Side-chain swaps in a minibinder for a copper-binding protein

The target is a four-helix bundle copper-binding protein from Halomicrobium.

Target sequence: MSQNFQSTSGQMQGTGGQMSQTGGQQMGGQGMRFSEIETPQMREMTQTIHRAAMTCEWCADQCIQEADPMMIECIQMCEDVSELAEVAETFVPRQSRFERSVLQTLQQAMQACAQECGRHSHAHCQECAEELHRATDAIQQYLSMGQQGQSMQQGQMQGSGMQGGMQMMSR

Starting binder sequence: MSNREKIRKLAELYKERRKKQREALYRLYDDSEKNGTSYEELRRLMKEALEIVKREFYAKYGERIDEILYED

Predicted structure:
């Protein structure tokens, strides 16, 4: 199989377009700018995660004010998503060694929250579920591109962790 | 103070009210599971708990909220 453009440029570089300009020349190990770290995929994912978290906070508040026991799980899951999203938003820009694990956990929480919110006809629940699906897709796309970049390094695929996360989403 | 900064400060205080409200709802829900509380009675208790938390929140923070709203 020929190495697709993912393998040769890495989608972080190819889709970033200007990552080739990020320039090993400035980089000397200390001249890196945030714009050289932030790929379009990272930006898209981060913005979508943030929007989903804001929507979850709003949805949770709406559910609280309804004073309805049927909404308890929605409240819990929306708050869980919001807390995990806050962690992800700090880990991703730092490229924490734990960013992948946090993103996979957040993705699982978002899927569960969207399923629970989707059971309710309230407009705030439906809007929250929609934003969560967008964020789940953005996370999946980001993680897949990172995985393809790693495969250029000898095809070391992470074990079931990466594949398990995607399989969880399909469930 | 800018409106953005006022909104940020108020949002932090209202996070505390929301946290106390959801914790009260969780406690009532957990107790209802143990005690077999009817759906209608649980809803009534939840409405009451939200108002109690709201009243206590404004008793504690009302002056600070006013200061943020009218800070020059």
């Amino acid at each position: 199989m020929s190495q697709n453009f993912q393998s040769t440029s890495g989608q972080m570089q190819g889709t970033g377009g200007q990552m080739s300009q990020t320039g090993g020349q400035q980089m000397g190990g200390q001249g890196m700018r945030f714009s050289e770290i932030e790929t379009p995929q990272m930006r898209e994912m981060t913005q979508t995660i943030h929007r989903a978290a804001m929507t979850c906070e709003w949805c949770a508040d709406q559910c609280i004010q309804e004073a309805d026991p049927m909404m308890i799980e929605c409240i819990q899951m929306c708050e869980d998503v919001s807390e995990l999203a806050e962690v992800a938003e700090t880990f991703v820009p730092r490229q924490s060694r734990f960013e992948r694990s946090v993103l996979q956990t957040l993705q699982q929480a978002m899927q569960a929250c969207a399923q629970e919110c989707g059971r309710h006809s309230h407009a705030h629940c439906q809007e929250c579920a929609e934003e969560l699906h967008r964020a789940t897709d953005a996370i999946q796309q980001y993680l897949s591109m990172g995985q393809q970049g790693q495969s250029m390094q000898q095809g070391q695929m992470q074990g079931s962790g990466m594949q398990g996360g995607m399989q969880m989403m399909s469930r | 103070m800018s409106n953005r900064e006022k909104i940020r400060k108020l949002a932090e205080l209202y996070k505390e009210r929301r946290k106390k409200q959801r914790e009260a709802l969780y406690r009532l829900y957990d107790d209802s599971e143990k005690n077999g509380t009817s759906y209608e009675e649980l809803r009534r208790l939840m409405k009451e708990a939200l108002e109690i938390v709201k009243r206590e929140f404004y008793a504690k923070y009302g002056e600070r909220i006013d200061e943020i709203l009218y800070e020059d």

All structures and binding effects described here are computed, not measured.

Problem: How does the starting binder respond to p.Arg22Tyr and p.Tyr26Asn in its first helix?

Solution: The candidate comes out far behind in the prediction, with no reliable pose. Binder Arg22 had a salt bridge to target Glu79, and Tyr26 lay against target Ile72, Ile75 and Gln76. Small, polar asparagine probably covers those isoleucines poorly, though neither swap is tested alone.

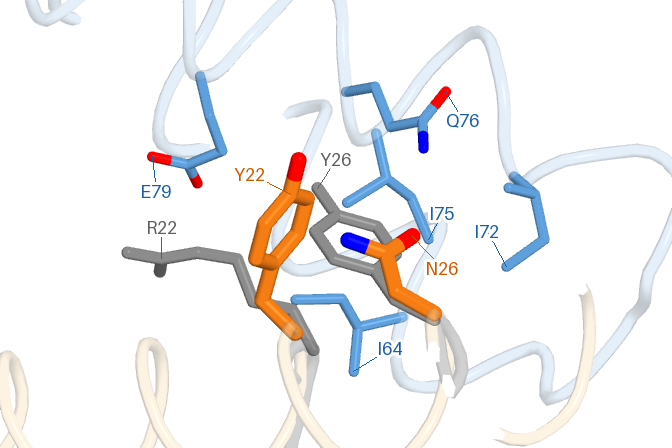
Swaps p.Arg22Tyr and p.Tyr26Asn on the earlier pose, with old side chains gray, new ones orange, and target Ile64, Ile72, Ile75, Gln76 and Glu79 blue. In every panel, a dashed line is a polar contact in that particular model; the description keeps to bonds found in a majority of the models.

Problem: What do p.Leu45Gln and p.Leu69Arg do in the starting binder's second helix?

Solution: They are predicted to be beneficial and are carried forward. Neither position steadily touches the target before or after, so contacts do not explain the gain from these more polar side chains.

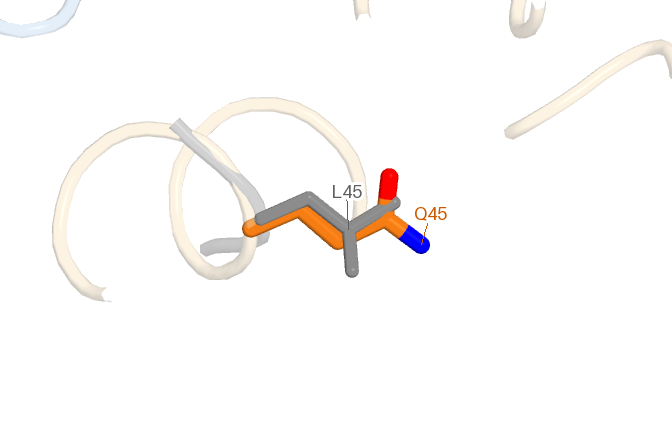
Swap p.Leu45Gln, with no target residue near enough to draw.

Problem: How do p.Gln21Ser, p.Arg22His, p.Tyr26Ser and p.Lys47Gln affect the best design so far?

Solution: They are predicted to diminish binding sharply, leaving no dependable pose. Binder Gln21 had hydrogen-bonded to target Gln65, Lys47 had touched target Ala67, and Arg22 and Tyr26 had covered the target's isoleucines. Shorter side chains may fail to reach these partners.

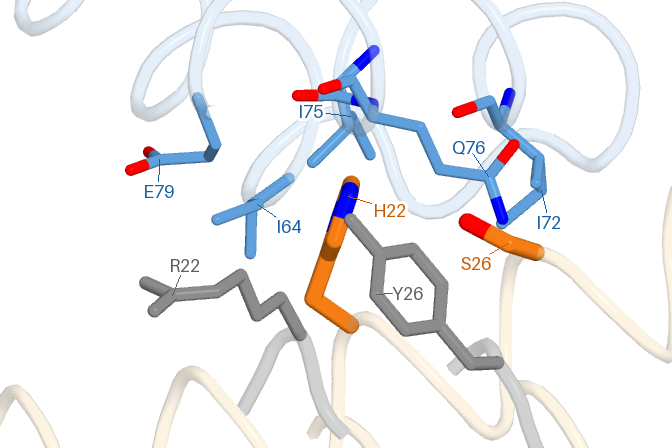
Swaps p.Arg22His and p.Tyr26Ser on the earlier pose, beside target Ile64, Ile72, Ile75 and Glu79.

Problem: What follows from p.Leu42Tyr and p.Lys47Tyr in the second helix?

Solution: The pair is predicted to be strongly deleterious, and the binder cannot be placed confidently. Its Leu42 and Lys47 had rested on target Pro69 and Ala67, respectively, where two bulky rings may not fit.

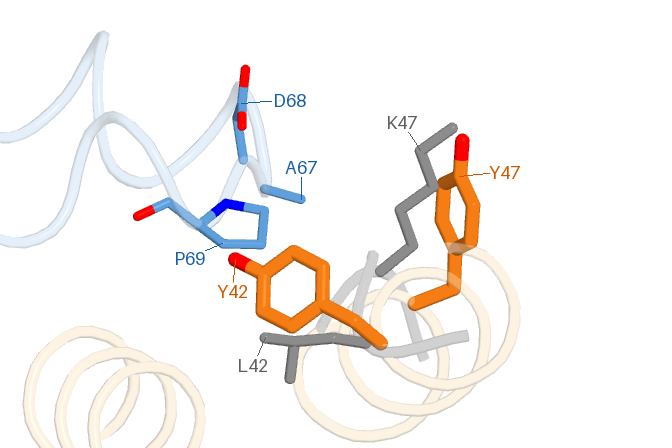
Swaps p.Leu42Tyr and p.Lys47Tyr on the earlier pose, beside target Ala67, Asp68 and Pro69.

Problem: How does a candidate with p.Met46Tyr and p.Leu50Tyr in that helix fare?

Solution: It falls far behind in the prediction, without a trustworthy pose. Binder Met46 had nestled against target Ala67, Pro69 and Ile72, and Leu50 against target Ile64, Gln65 and Ala67. Rigid, hydroxyl-bearing rings plausibly crowd this largely nonpolar surface.

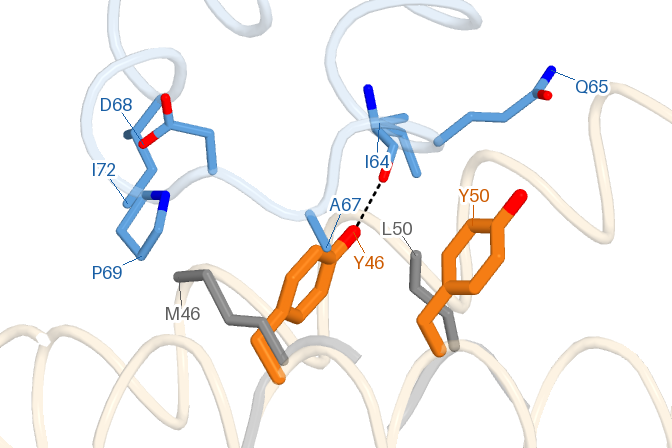
Swaps p.Met46Tyr and p.Leu50Tyr near target Ile64, Gln65, Ala67, Pro69 and Ile72.

Problem: What is the effect of p.Tyr26Phe and p.Arg43Gln, one in each helix?

Solution: The combination is predicted to be neutral and is not kept. Binder Phe26 retains tyrosine's partners, suggesting the hydroxyl is dispensable. Gln43 keeps arginine's hydrogen bond to the target's Ala67 backbone and its contact with Pro69, but loses target Glu66 and Asp68.

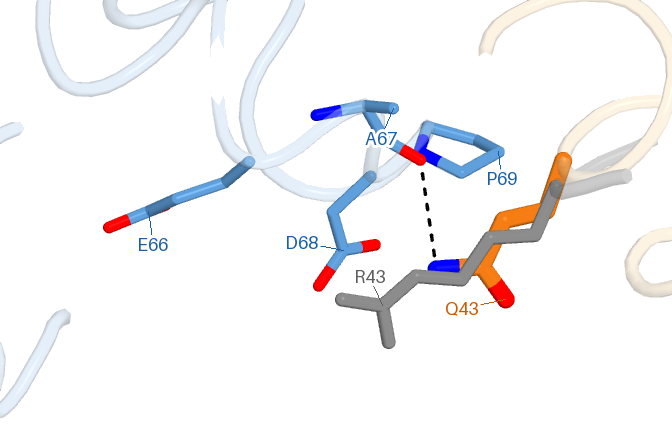
Swap p.Arg43Gln beside target Glu66, Ala67, Asp68 and Pro69.

Problem: What if p.Tyr26Phe is paired with p.Arg22Ala, one helical turn away?

Solution: This candidate comes out ahead in the prediction and becomes the best design so far. Binder Phe26 preserves the ring's contacts, while Ala22 touches only target Ile64, giving up the salt bridge to Glu79. Binder Arg18 switches its salt bridge from target Glu57 to Glu79, and binder Lys15 and Lys19 pair with target Glu57 and Glu83. Removing one arginine may let neighboring positive charges match this acidic surface better.

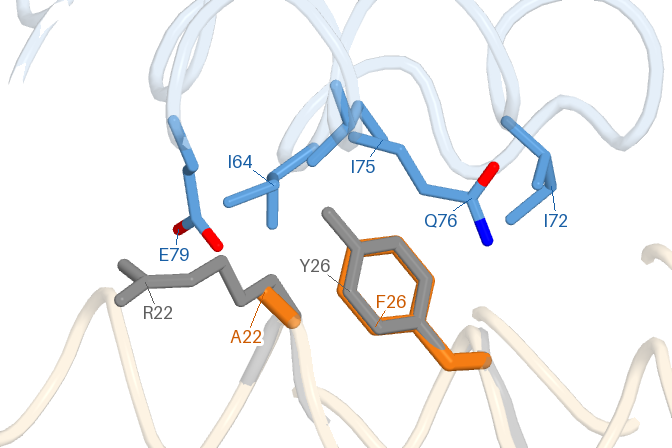
Swaps p.Tyr26Phe and p.Arg22Ala near target Ile64, Ile72, Ile75 and Glu79, with the old binder on the new pose.

Problem: What happens with p.Lys9Glu, p.Leu13Gln, p.Lys15Ala and p.Arg18Ser in the first helix?

Solution: Predicted binding diminishes greatly, and no reliable pose emerges. Binder positions 9 and 13 had no steady contacts, but Lys15 and Arg18 had salt bridges, and Arg18 also lay on target Asp61 and Ile64. Losing those positive charges is a likely cause.

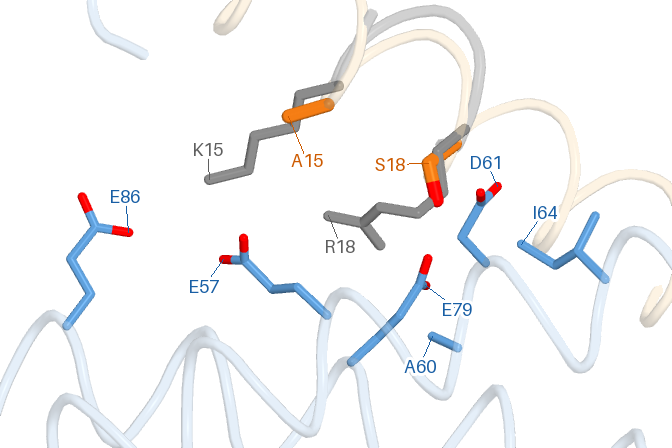
Swaps p.Arg18Ser and p.Lys15Ala on the earlier pose, near target Glu57, Asp61, Ile64 and Glu79.

Problem: How does first-helix p.Tyr29His combine with p.Arg43Gln?

Solution: The prediction is about level, and neither swap is adopted. Binder His29 keeps target Ile72 but loses Pro69, while Gln43 again holds the target's Ala67 backbone and Pro69. Both positions seem to tolerate a somewhat smaller polar side chain.

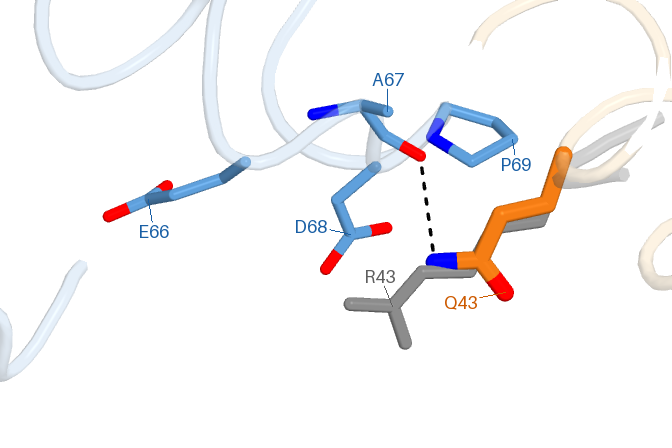
Swap p.Arg43Gln with target residues Glu66 through Pro69.

Problem: Where do first-helix p.Arg18Lys and p.Gln21His leave the design?

Solution: It lands far behind in the prediction, its placement uncertain. Lysine keeps the charge but lacks the flat guanidinium group that met target Glu79, and histidine may not reproduce the hydrogen bond to target Gln65. Either swap could be responsible.

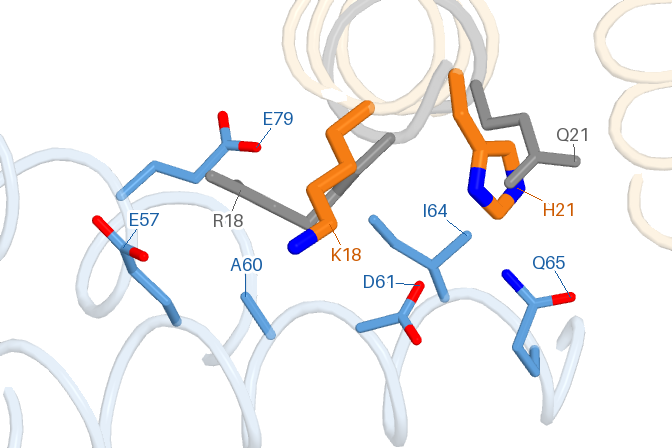
Swaps p.Arg18Lys and p.Gln21His on the earlier pose, near target Asp61, Ile64, Gln65 and Glu79.

Problem: What results from p.Lys9Leu, p.Leu25Val, p.Leu50Val and p.Ile65Val, spread over both helices?

Solution: The set is predicted to be deleterious. Binder Val25 loses leucine's contact with target Ile64 and only grazes Ile72, while Val50 keeps target Ile64 but loses Gln65. Binder Arg18 and Ala22 also leave Ile64, and binder positions 9 and 65 still lack steady contacts. Thinner packing around Ile64 may explain the decline.

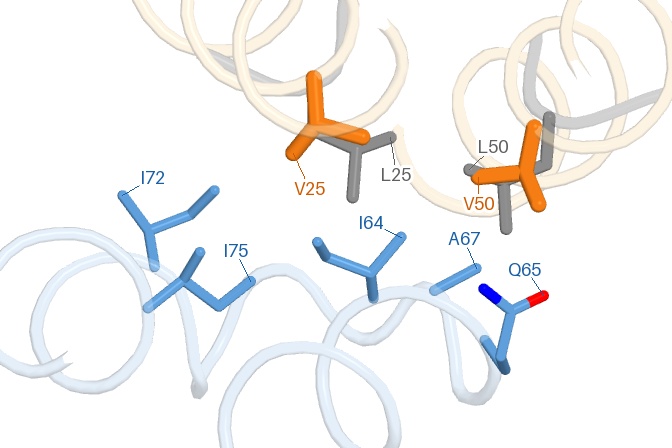
Swaps p.Leu50Val and p.Leu25Val near target Ile64, Gln65 and Ile72.

Problem: How do p.Lys9Leu and p.Leu13Ile fare alongside second-helix p.Tyr39Phe and p.Met46Phe?

Solution: Together they come out behind in the prediction. Binder positions 9 and 13 make no steady contact. Phe39 gains target Met70 but lacks the hydroxyl that bonded to Asp68, while Phe46 adds target Asp68 to methionine's contacts. That carboxylate may be poorly served by nonpolar rings in place of a hydrogen bond.

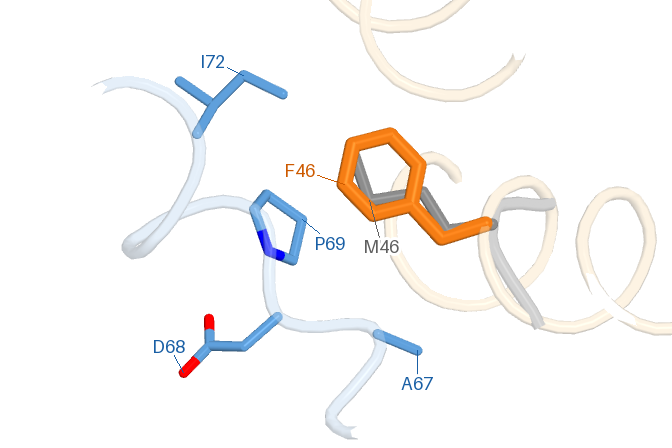
Swap p.Met46Phe beside target Ala67, Asp68, Pro69 and Ile72.

Problem: What does p.Leu50Val do when joined by first-helix p.Glu12Leu?

Solution: The predicted effect is neutral, so the best design so far stands. Binder position 12 has no steady partner either way, and Val50 again keeps target Ile64 while losing Gln65. This tolerance points toward p.Leu25Val in the earlier decline, without proving it.

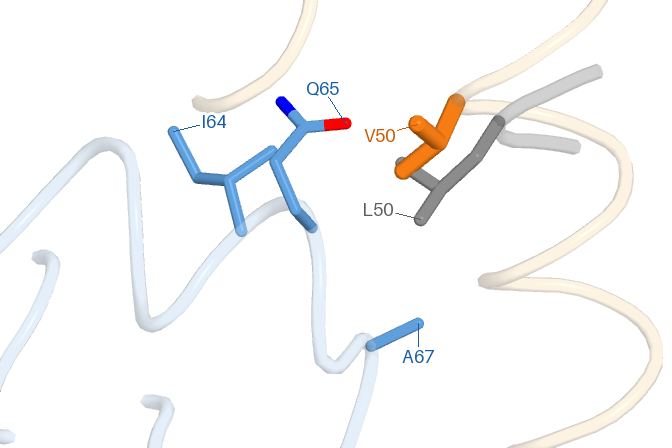
Swap p.Leu50Val beside target Ile64, Gln65 and Ala67.

Problem: How does the design respond to p.Leu25Ala with second-helix p.Arg43Tyr, p.Lys47Thr and p.Tyr61Asn?

Solution: These swaps are predicted to be highly deleterious, and no convincing complex forms. Alanine probably cannot cover target Ile64, and tyrosine may not replace arginine's hydrogen bonds to the target's Glu66 and Ala67 backbone. Binder Lys47 and Tyr61 had little or no contact to lose.

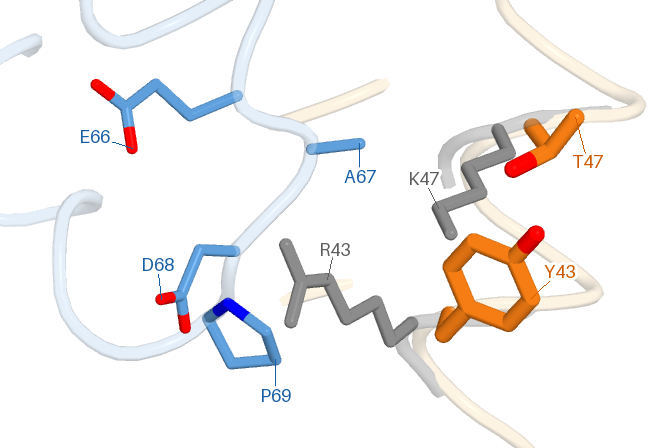
Swaps p.Arg43Tyr and p.Lys47Thr on the earlier pose, beside target Glu66 through Pro69.

Problem: What comes of the reversions p.Ala22Arg and p.Phe26Tyr, together with p.Arg43Gln and p.Lys47Glu?

Solution: The candidate trails far behind in the prediction. Binder Arg22 regains target Glu79, but binder Lys15 and Lys19 lose their salt bridges. Tyr26 keeps the ring's contacts, and Gln43 again loses target Glu66 and Asp68. Binder Glu47 only brushes target Ala67, yet its negative charge near acidic residues may compound these losses.

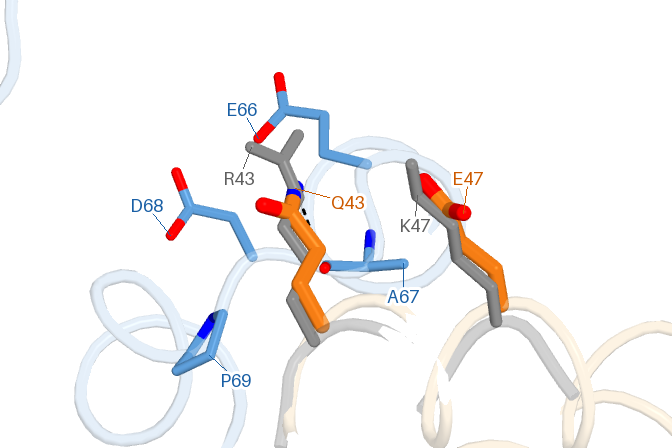
Swaps p.Arg43Gln and p.Lys47Glu near target Glu66, Ala67, Asp68 and Pro69.

Problem: What is predicted for p.Tyr39Phe with p.Met46His?

Solution: Modelled binding diminishes steeply, with no dependable pose. Phenylalanine cannot hydrogen-bond to target Asp68, and histidine puts a polar ring where flexible methionine met target Ala67, Pro69 and Ile72. Both may contribute.

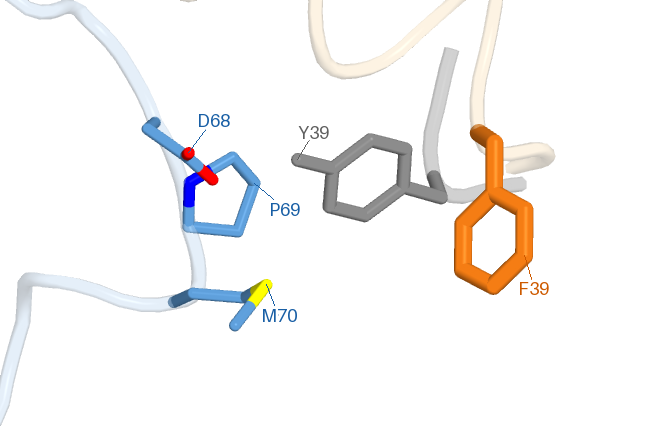
Swap p.Tyr39Phe on the earlier pose, beside target Asp68, Pro69 and Met70.

Problem: How do first-helix p.Tyr29His and p.Glu33Lys combine with second-helix p.Leu50Val and p.Lys54Arg?

Solution: They are predicted to boost binding, and all are kept. Binder Arg54 hydrogen-bonds to target Gln65, where lysine had no steady contact, and binder Arg17 gains a salt bridge to target Asp61, although Lys15 loses target Glu57. His29 and Val50, both seen in neutral candidates, retain target Ile72 and Ile64. Binder Lys33 has no steady partner but may suit the acidic target. The new bonds and added positive charge are plausible causes, though no swap is isolated.

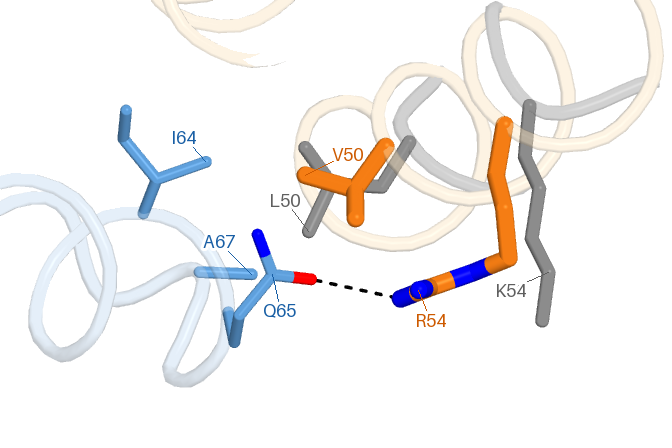
Swaps p.Leu50Val and p.Lys54Arg beside target Ile64, Gln65 and Ala67.

Problem: What do p.Phe26Gln and p.Met46Tyr do to this design?

Solution: They put it far behind in the prediction. The binder shifts, neither new side chain holds a steady contact, and its Gln21 loses the hydrogen bond to target Gln65. Phe26 and Met46 had both covered target Ile72, which probably favors their nonpolar surfaces.

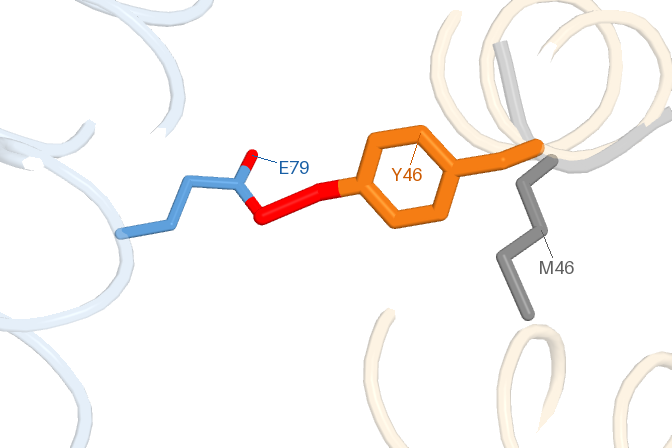
Swap p.Met46Tyr with target Glu79, the old binder laid onto the new pose.

The best design overall comes out far ahead of the start in the prediction, with a confidently modelled interface. It carries p.Arg22Ala, p.Tyr26Phe, p.Tyr29His, p.Glu33Lys, p.Leu45Gln, p.Leu50Val, p.Lys54Arg and p.Leu69Arg.

Final binder sequence: MSNREKIRKLAELYKERRKKQAEALFRLHDDSKKNGTSYEELRRQMKEAVEIVRREFYAKYGERIDEIRYED

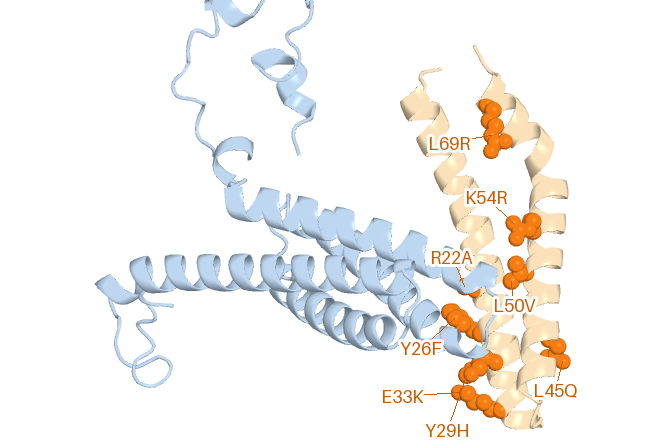
The whole final complex, with the target pale blue, the binder pale orange and side chains that differ from the start as orange spheres.

The predictions favor a binder that covers target Ile64, Pro69, Ile72 and Ile75 with closely fitting nonpolar side chains: leucine at binder positions 25 and 42, an aromatic ring at 26, methionine at 46, and leucine or valine at 50. Around this patch they favor positive charge, with binder Lys15, Arg17, Arg18 and Lys19 meeting target Glu86, Asp61, Glu79 and Glu83, and a small residue at binder position 22. Binder Gln21 and Arg54 supply hydrogen bonds to target Gln65, and binder Tyr39 to target Asp68.

Because the swaps come in groups, advice on single positions remains an inference. The predictions disfavor small polar residues at binder position 26, shorter side chains at 25, rings at 42, 46 or 50, and replacing Arg18, Gln21 or Tyr39.